# Fitting a minibinder to a strand and a helix

A site that mixes exposed backbone, hydrophobic side chains and charged groups poses a chemical problem: a binder must cover the nonpolar surface without leaving polar groups stripped of water and unpaired. The target, a DUF6968 domain-containing protein from Pseudomonadota, presents such a site. Every structure and binding effect described here is computed rather than measured.

Target sequence: MSTEQDDFQVSLERRLKVQRNPDSIVDIIIQIGYPKWTEPDIEARCPVAIRGDLGRVSDIAGIDPIDAMKNALTFVETYLKQKDSQTKVLWPDGESYF

Starting minibinder, 84 residues: MKIKRKLEILLINLEFIKLIYPKNSPVYSAIELVEEFVKEKIEKDPDYFGDVSFSELEEIFKKYGKNPDVEELKEFIKELLFKQ

Structure prediction before any mutation:
Amino acid sequence: MSTEQDDFQVSLERRLKVQRNPDSIVDIIIQIGYPKWTEPDIEARCPVAIRGDLGRVSDIAGIDPIDAMKNALTFVETYLKQKDSQTKVLWPDGESYF
Amino acid sequence: MKIKRKLEILLINLEFIKLIYPKNSPVYSAIELVEEFVKEKIEKDPDYFGDVSFSELEEIFKKYGKNPDVEELKEFIKELLFKQ
Repeated sequence: MSTEQDDFQVSLERRLKVQRNPDSIVDIIIQIGYPKWTEPDIEARCPVAIRGDLGRVSDIAGIDPIDAMKNALTFVETYLKQKDSQTKVLWPDGESYF
Repeated sequence: MKIKRKLEILLINLEFIKLIYPKNSPVYSAIELVEEFVKEKIEKDPDYFGDVSFSELEEIFKKYGKNPDVEELKEFIKELLFKQ
């Protein structure tokens, strides 16, 4: 039920900030897990979380573990670009992420 | 068959991505049209989704003009389906 939400081993992590306006800056943390087969030779999944924002995202699917990791990274980049068009996504030191 | 598998994977991922956008947004609408198109292709001809099929997908995206968020969706779909 909530097992997948709680515990995935983080393989990659990136800390960012989101500025909705000059007075509202919040921290977010991008976390990518280890991709793994969920159905051998058929489907793989890669855990993703955007802590402080979307939270635990459902695992991103791929045709194999490499594809699942690629798709997970593409999903995160797509989401951040869309978020940056509405709010400002920043590195922790305040530089623009994009 | 790998192409059918890729279409099934696309559908799974589109359900997640759809939730990013407001239900009344052009991107949400475009995603639903793509899902409908892909489901129909899987049912009728699961072994064929090549260049001709992407041309049909391009018709869906033309309805939304040069919307930047729809362009990002199109790029995502291209990466999932055709980058091997």

Binder helix 1 runs from target I42, along the strand bearing target A61 and G62, toward target F75 and Y79. Binder helix 4 rests against a target helix at N71 and T74. Below, target residues are always identified as such, and all others belong to the binder. Each variant is made from the incumbent, the best design so far, and its mutations carry forward only if it replaces that incumbent.

## Helix 1 and the target strand

Variant 1 changes I to Q at position 9 and L to E at position 80. Relative to the incumbent, it is predicted to bind worse. I9 lies against target A61 and G62, and L80 against target N71, but the variant cannot be placed reliably. Making both contacts polar plausibly raises the cost of burying them.

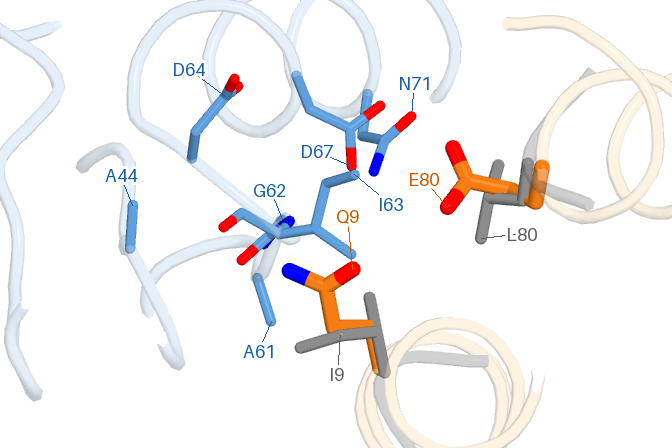
I to Q at 9 and L to E at 80, overlaid on the earlier pose near target A61, G62 and N71, with old side chains gray, new ones orange and target residues blue. Throughout, dashed lines are the polar contacts of just the one model drawn; the description keeps to bonds found in a majority of the models.

Variant 2, with I to M at position 12 and E to N at position 79, is a weaker predicted hit than the incumbent. I12 packs against target A61, while E79 only grazes target K70 and T74. No dependable pose emerges, and the old contacts do not explain the loss.

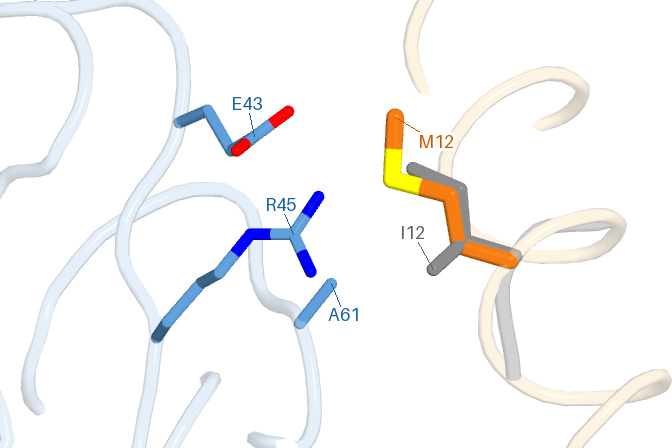
I to M at 12, beside target E43, R45 and A61.

When variant 3 introduces N to Y at position 13 and Q to M at position 84, predicted affinity falls. N13 hydrogen bonds to the backbone of target A61, whereas Q84 has no steady partner. The new pose is uncertain, but a bulky ring is unlikely to reproduce the small amide's bond.

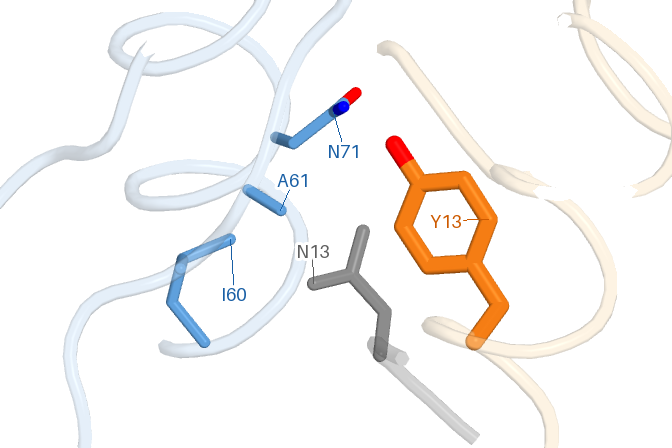
N to Y at 13, overlaid on the earlier pose near target I60, A61 and N71.

Variant 4 changes R to F at position 5 and E to H at position 79, and is expected to bind worse than the incumbent. R5 originally leans on target I42. A hydrophobic ring might seem suited to that neighbor, yet the variant finds no convincing placement, and the cause remains unclear.

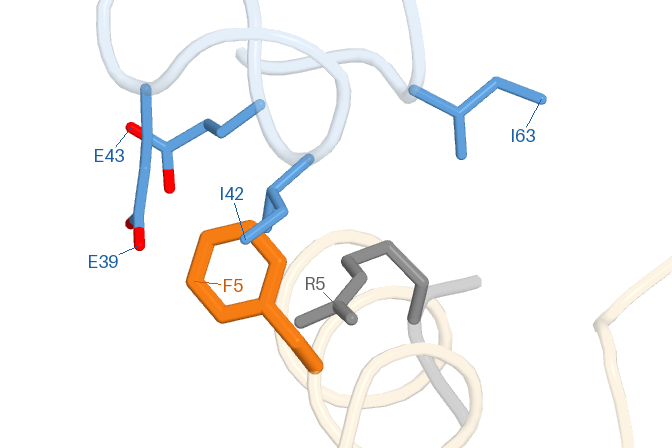
R to F at 5, beside target I42, E43 and I63.

Variant 5, with N to D at position 13 and I to V at position 20, is expected to be a weaker hit. Its pose is unresolved. Aspartate lacks the amide hydrogens that N13 can offer the target backbone, and valine may reach less well toward target F75, Y79 and Q82, which I20 touches.

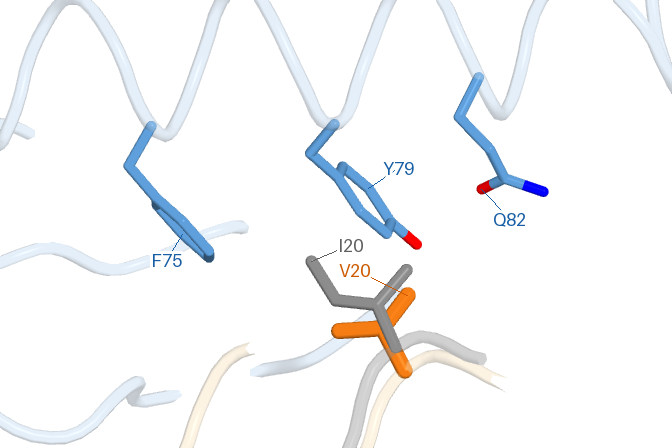
I to V at 20, overlaid on the earlier pose near target F75, Y79 and Q82.

With R to F at position 5 and I to M at position 9 in variant 6, computed affinity falls. The original contacts with target I42, A61 and G62 give way to an uncertain arrangement. Both replacements are nonpolar, which suggests that hydrophobicity alone is insufficient here.

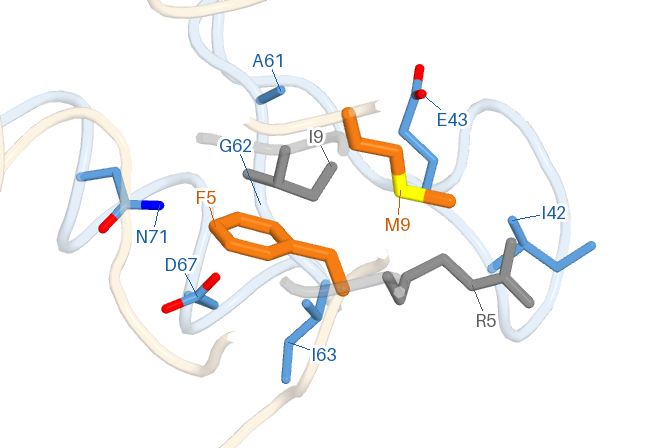
R to F at 5 and I to M at 9, overlaid on the earlier pose near target I42, A61 and G62.

## Helix 1 and the aromatic patch

Variant 7 changes F to S at position 16 and G to Y at position 50. It is predicted to bind far better and becomes the incumbent. F16 lies on target S58 and I60, whereas S16 meets target F75; position 50 has no steady contact before or after. I12 gains target R45 and E79 forms a salt bridge with target K70, although K6 loosens from target I63. Removing the ring at 16 may let the helix settle, but neither mutation is tested alone.

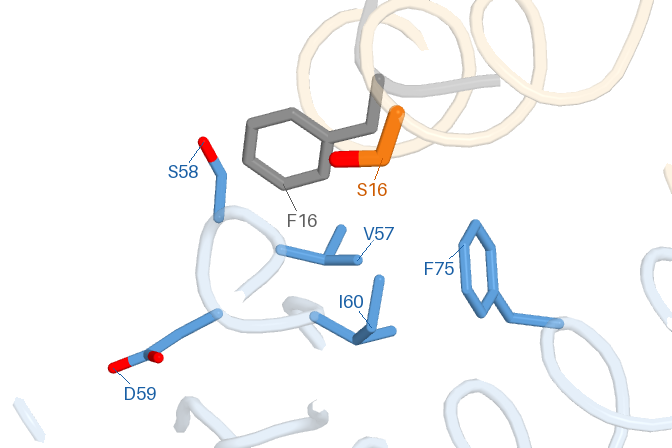
F to S at 16, beside target S58, I60 and F75.

Variant 8, with I to T at position 20 and Y to F at position 21, is a weaker predicted hit than the new incumbent. I20 contacts target F75, T78, Y79 and Q82, the last shared with Y21. Both replacements instead touch target L54 as the binder shifts, and salt bridges to target K70 and K81 disappear. The original pair apparently helps hold the binder in register.

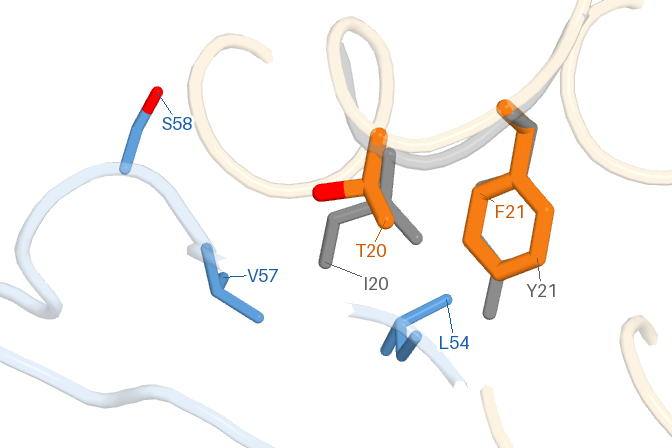
I to T at 20 and Y to F at 21 near target L54, with the old binder overlaid on the new pose.

When variant 9 introduces N to F at position 13 and I to G at position 20, predicted affinity falls sharply. No reliable pose remains. Phenylalanine cannot supply the side-chain hydrogen bond to target A61, and glycine offers nothing to cover target F75 and Y79, so two anchors probably fail together.

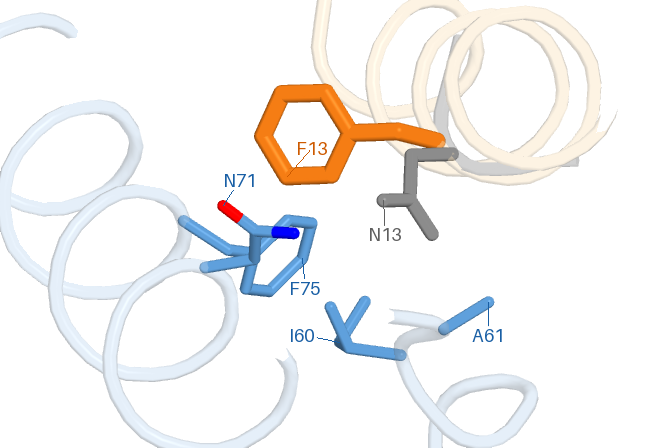
N to F at 13, overlaid on the earlier pose near target A61 and F75.

## The strand and its charged surroundings

Variant 10 changes I to S at position 9 and E to A at position 79. Relative to the incumbent, it is expected to bind far worse. I9 covers target A61 through I63, and E79 pairs with target K70. The variant's placement is uncertain, but these small replacements presumably sacrifice both packing and charge pairing.

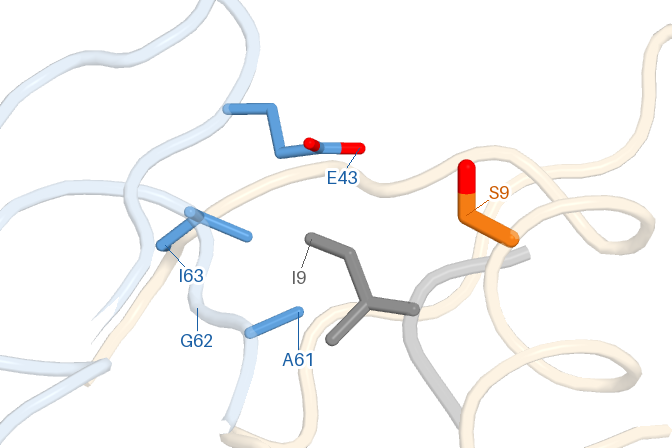
I to S at 9, overlaid on the earlier pose near target A61, G62 and I63.

Variant 11, with I to V at position 12 and N to R at position 13, is predicted to be a much weaker hit. It has no trustworthy pose. Valine shortens the side chain touching target R45 and A61, while arginine may be too long for the backbone bond that N13 makes.

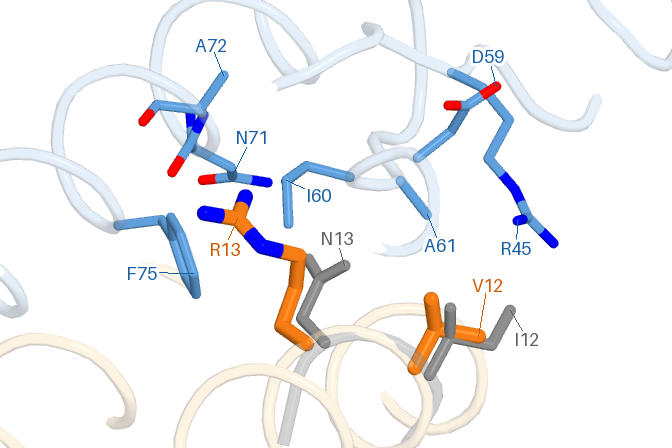
I to V at 12 and N to R at 13, overlaid on the earlier pose near target R45 and A61.

With K to R at position 6 and L to M at position 80 in variant 12, modelled affinity rises, and both mutations carry forward. K6 only brushes target I63, but R6 packs against it and forms a salt bridge with target D67. Similarly, M80 settles onto target N71 and T74, where L80 merely skims target D67 and N71. Longer reach plausibly firms up both marginal contacts.

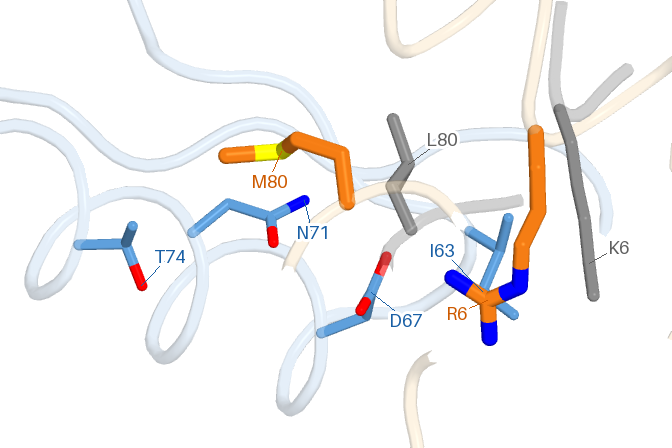
K to R at 6 and L to M at 80, beside target I63, D67, N71 and T74.

Variant 13 changes I to E at position 9 and E to L at position 79, and is predicted to bind far worse than the incumbent. E9 keeps target A61 but loses target G62 and approaches target E43, where like charges should repel. L79 gives up the contact with target T74, and the R6 salt bridge also breaks.

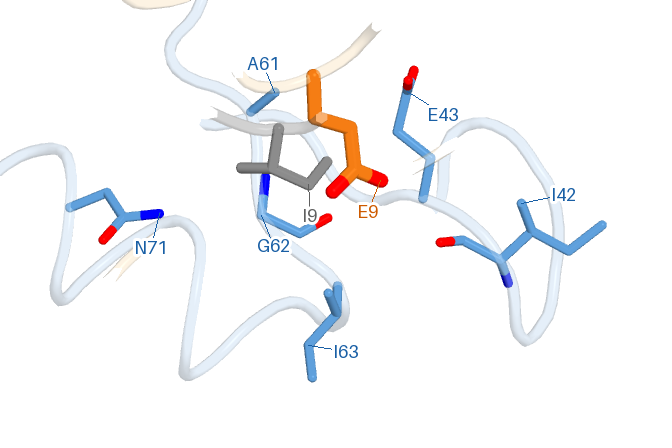
I to E at 9, beside target E43, A61 and G62.

Variant 14, with R to K at position 6 and F to E at position 76, is a comparable predicted hit, so the incumbent stays. K6 loses target I63 and D67. E76 keeps target T74 and trades packing on target F75 for a hydrogen bond to target T78. The gains and losses may cancel.

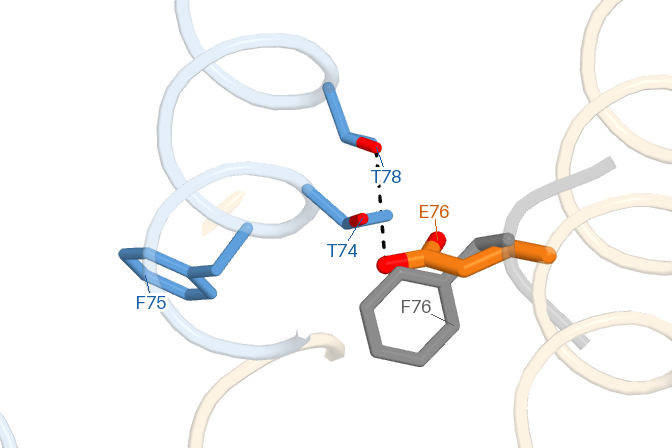
F to E at 76, beside target T74, F75 and T78.

When variant 15 introduces I to K at position 12 and F to A at position 76, predicted affinity rises, giving a new incumbent. Position 12 exchanges packing on target R45 and A61 for a salt bridge with target E43, despite the nearby positive charge of target R45. A76 only grazes target T74 and T78. The new charge pair may help, and the ring at 76 appears dispensable.

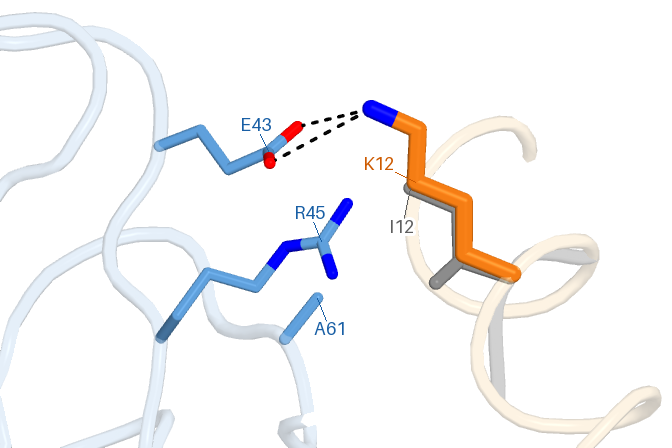
I to K at 12, beside target E43, R45 and A61.

## Helix 4 and the target helix

Variant 16 changes E to K at binder position 43 and E to L at position 72. It is predicted to bind better and replaces the incumbent. Position 43, in helix 2, has no steady target contact in either form. L72 forfeits a salt bridge with target K81 but packs against target K81 and Q82. Hydrogen bonds also appear from Y21 to target Q82 and from R5 to the backbone of target I42, so the benefit may be spread across the interface.

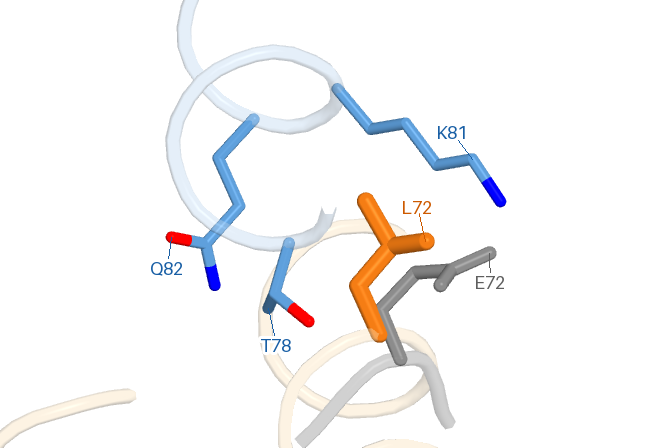
E to L at 72, beside target T78, K81 and Q82.

Variant 17, with I to V at position 31 and E to R at position 79, is expected to be a weaker hit. Position 31 stays off the interface. R79 retains target T74 and adds a salt bridge to target E77 and a backbone hydrogen bond to target K70. However, I17 loses target F75, I20 loses target L54 and Y21 loses its hydrogen bond, which may outweigh the local gains.

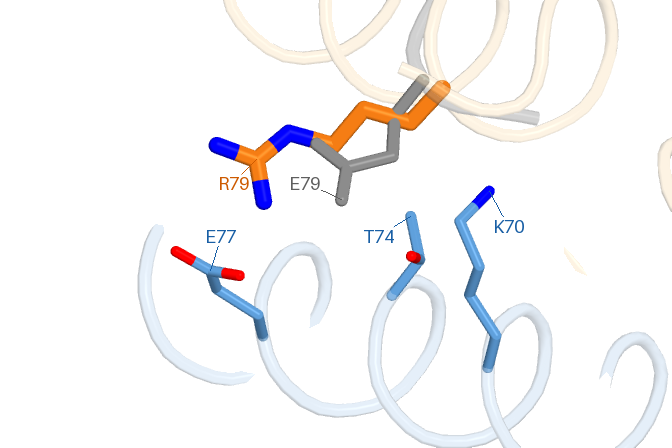
E to R at 79, beside target K70, T74 and E77.

With A to I at position 76 and E to K at position 79 in variant 18, computed affinity falls. I76 keeps target T78 and adds target F75, while K79 keeps target T74. Elsewhere, R6 slips from target I63, I20 leaves target Y79 and the Y21 hydrogen bond breaks. Changes on helix 4 may thus unsettle helix 1.

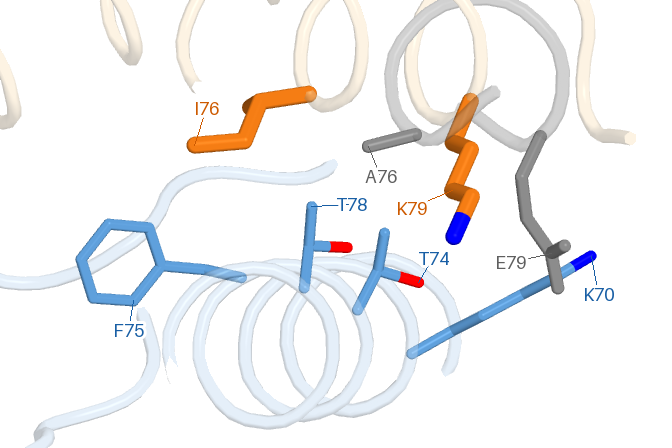
A to I at 76 and E to K at 79, beside target T74, F75 and T78.

Variant 19 changes A to V at position 76 and E to P at position 79. Relative to the incumbent, it is expected to bind far worse. V76 preserves the contact with target T78, but positions 79 and 80 both lose target T74. The R6 salt bridge and the backbone hydrogen bond between D69 and target Q82 also vanish. Proline lacks a backbone amide hydrogen and plausibly distorts helix 4.

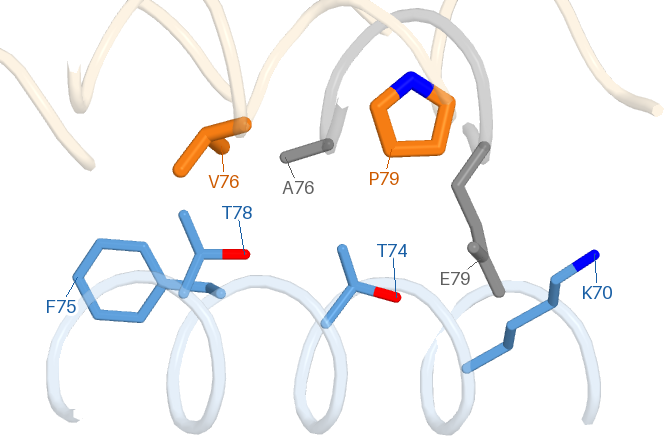
A to V at 76 and E to P at 79, beside target K70, T74 and T78.

## The whole interface

The best design is variant 16, which also inherits the mutations of variants 7, 12 and 15. It has a confidently modelled interface and is predicted to bind far better than the start.

Final sequence: MKIKRRLEILLKNLESIKLIYPKNSPVYSAIELVEEFVKEKIKKDPDYFYDVSFSELEEIFKKYGKNPDVELLKEAIKEMLFKQ

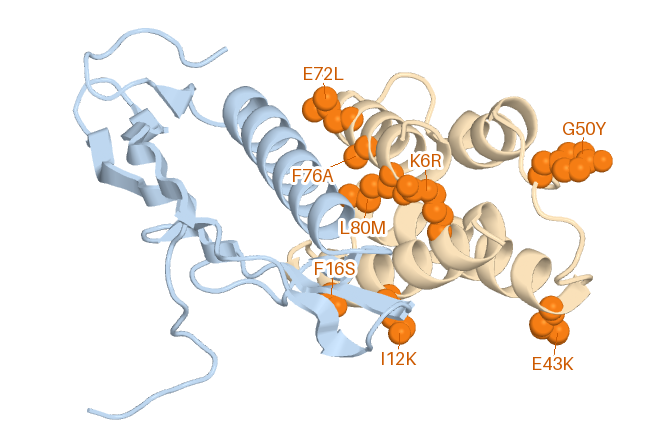
The final complex, with the target pale blue, the binder pale orange and side chains that differ from the start as orange spheres.

Because the mutations come in pairs, preferences at single positions are inferences. Along the target strand, the predictions favor a branched hydrophobe, I9, over target A61 and G62, and a small amide, N13, bonded to the backbone. Around them, they favor long basic side chains: R5 against target I42, R6 paired with target D67 and K12 with target E43. Near target F75, Y79 and Q82, they favor a small residue at 16, hydrophobic I17 and I20, and the hydroxyl of Y21.

On helix 4, the predictions favor nonpolar L72, small A76 and flexible M80, with glutamate retained at 79. Every variant replacing that glutamate is predicted to bind worse, although its contacts do not fully explain why. The predictions weigh against polar or acidic residues at 9, bulky or charged ones at 13, smaller ones at 20, proline within helix 4, and local gains that cost helix 1 its contacts.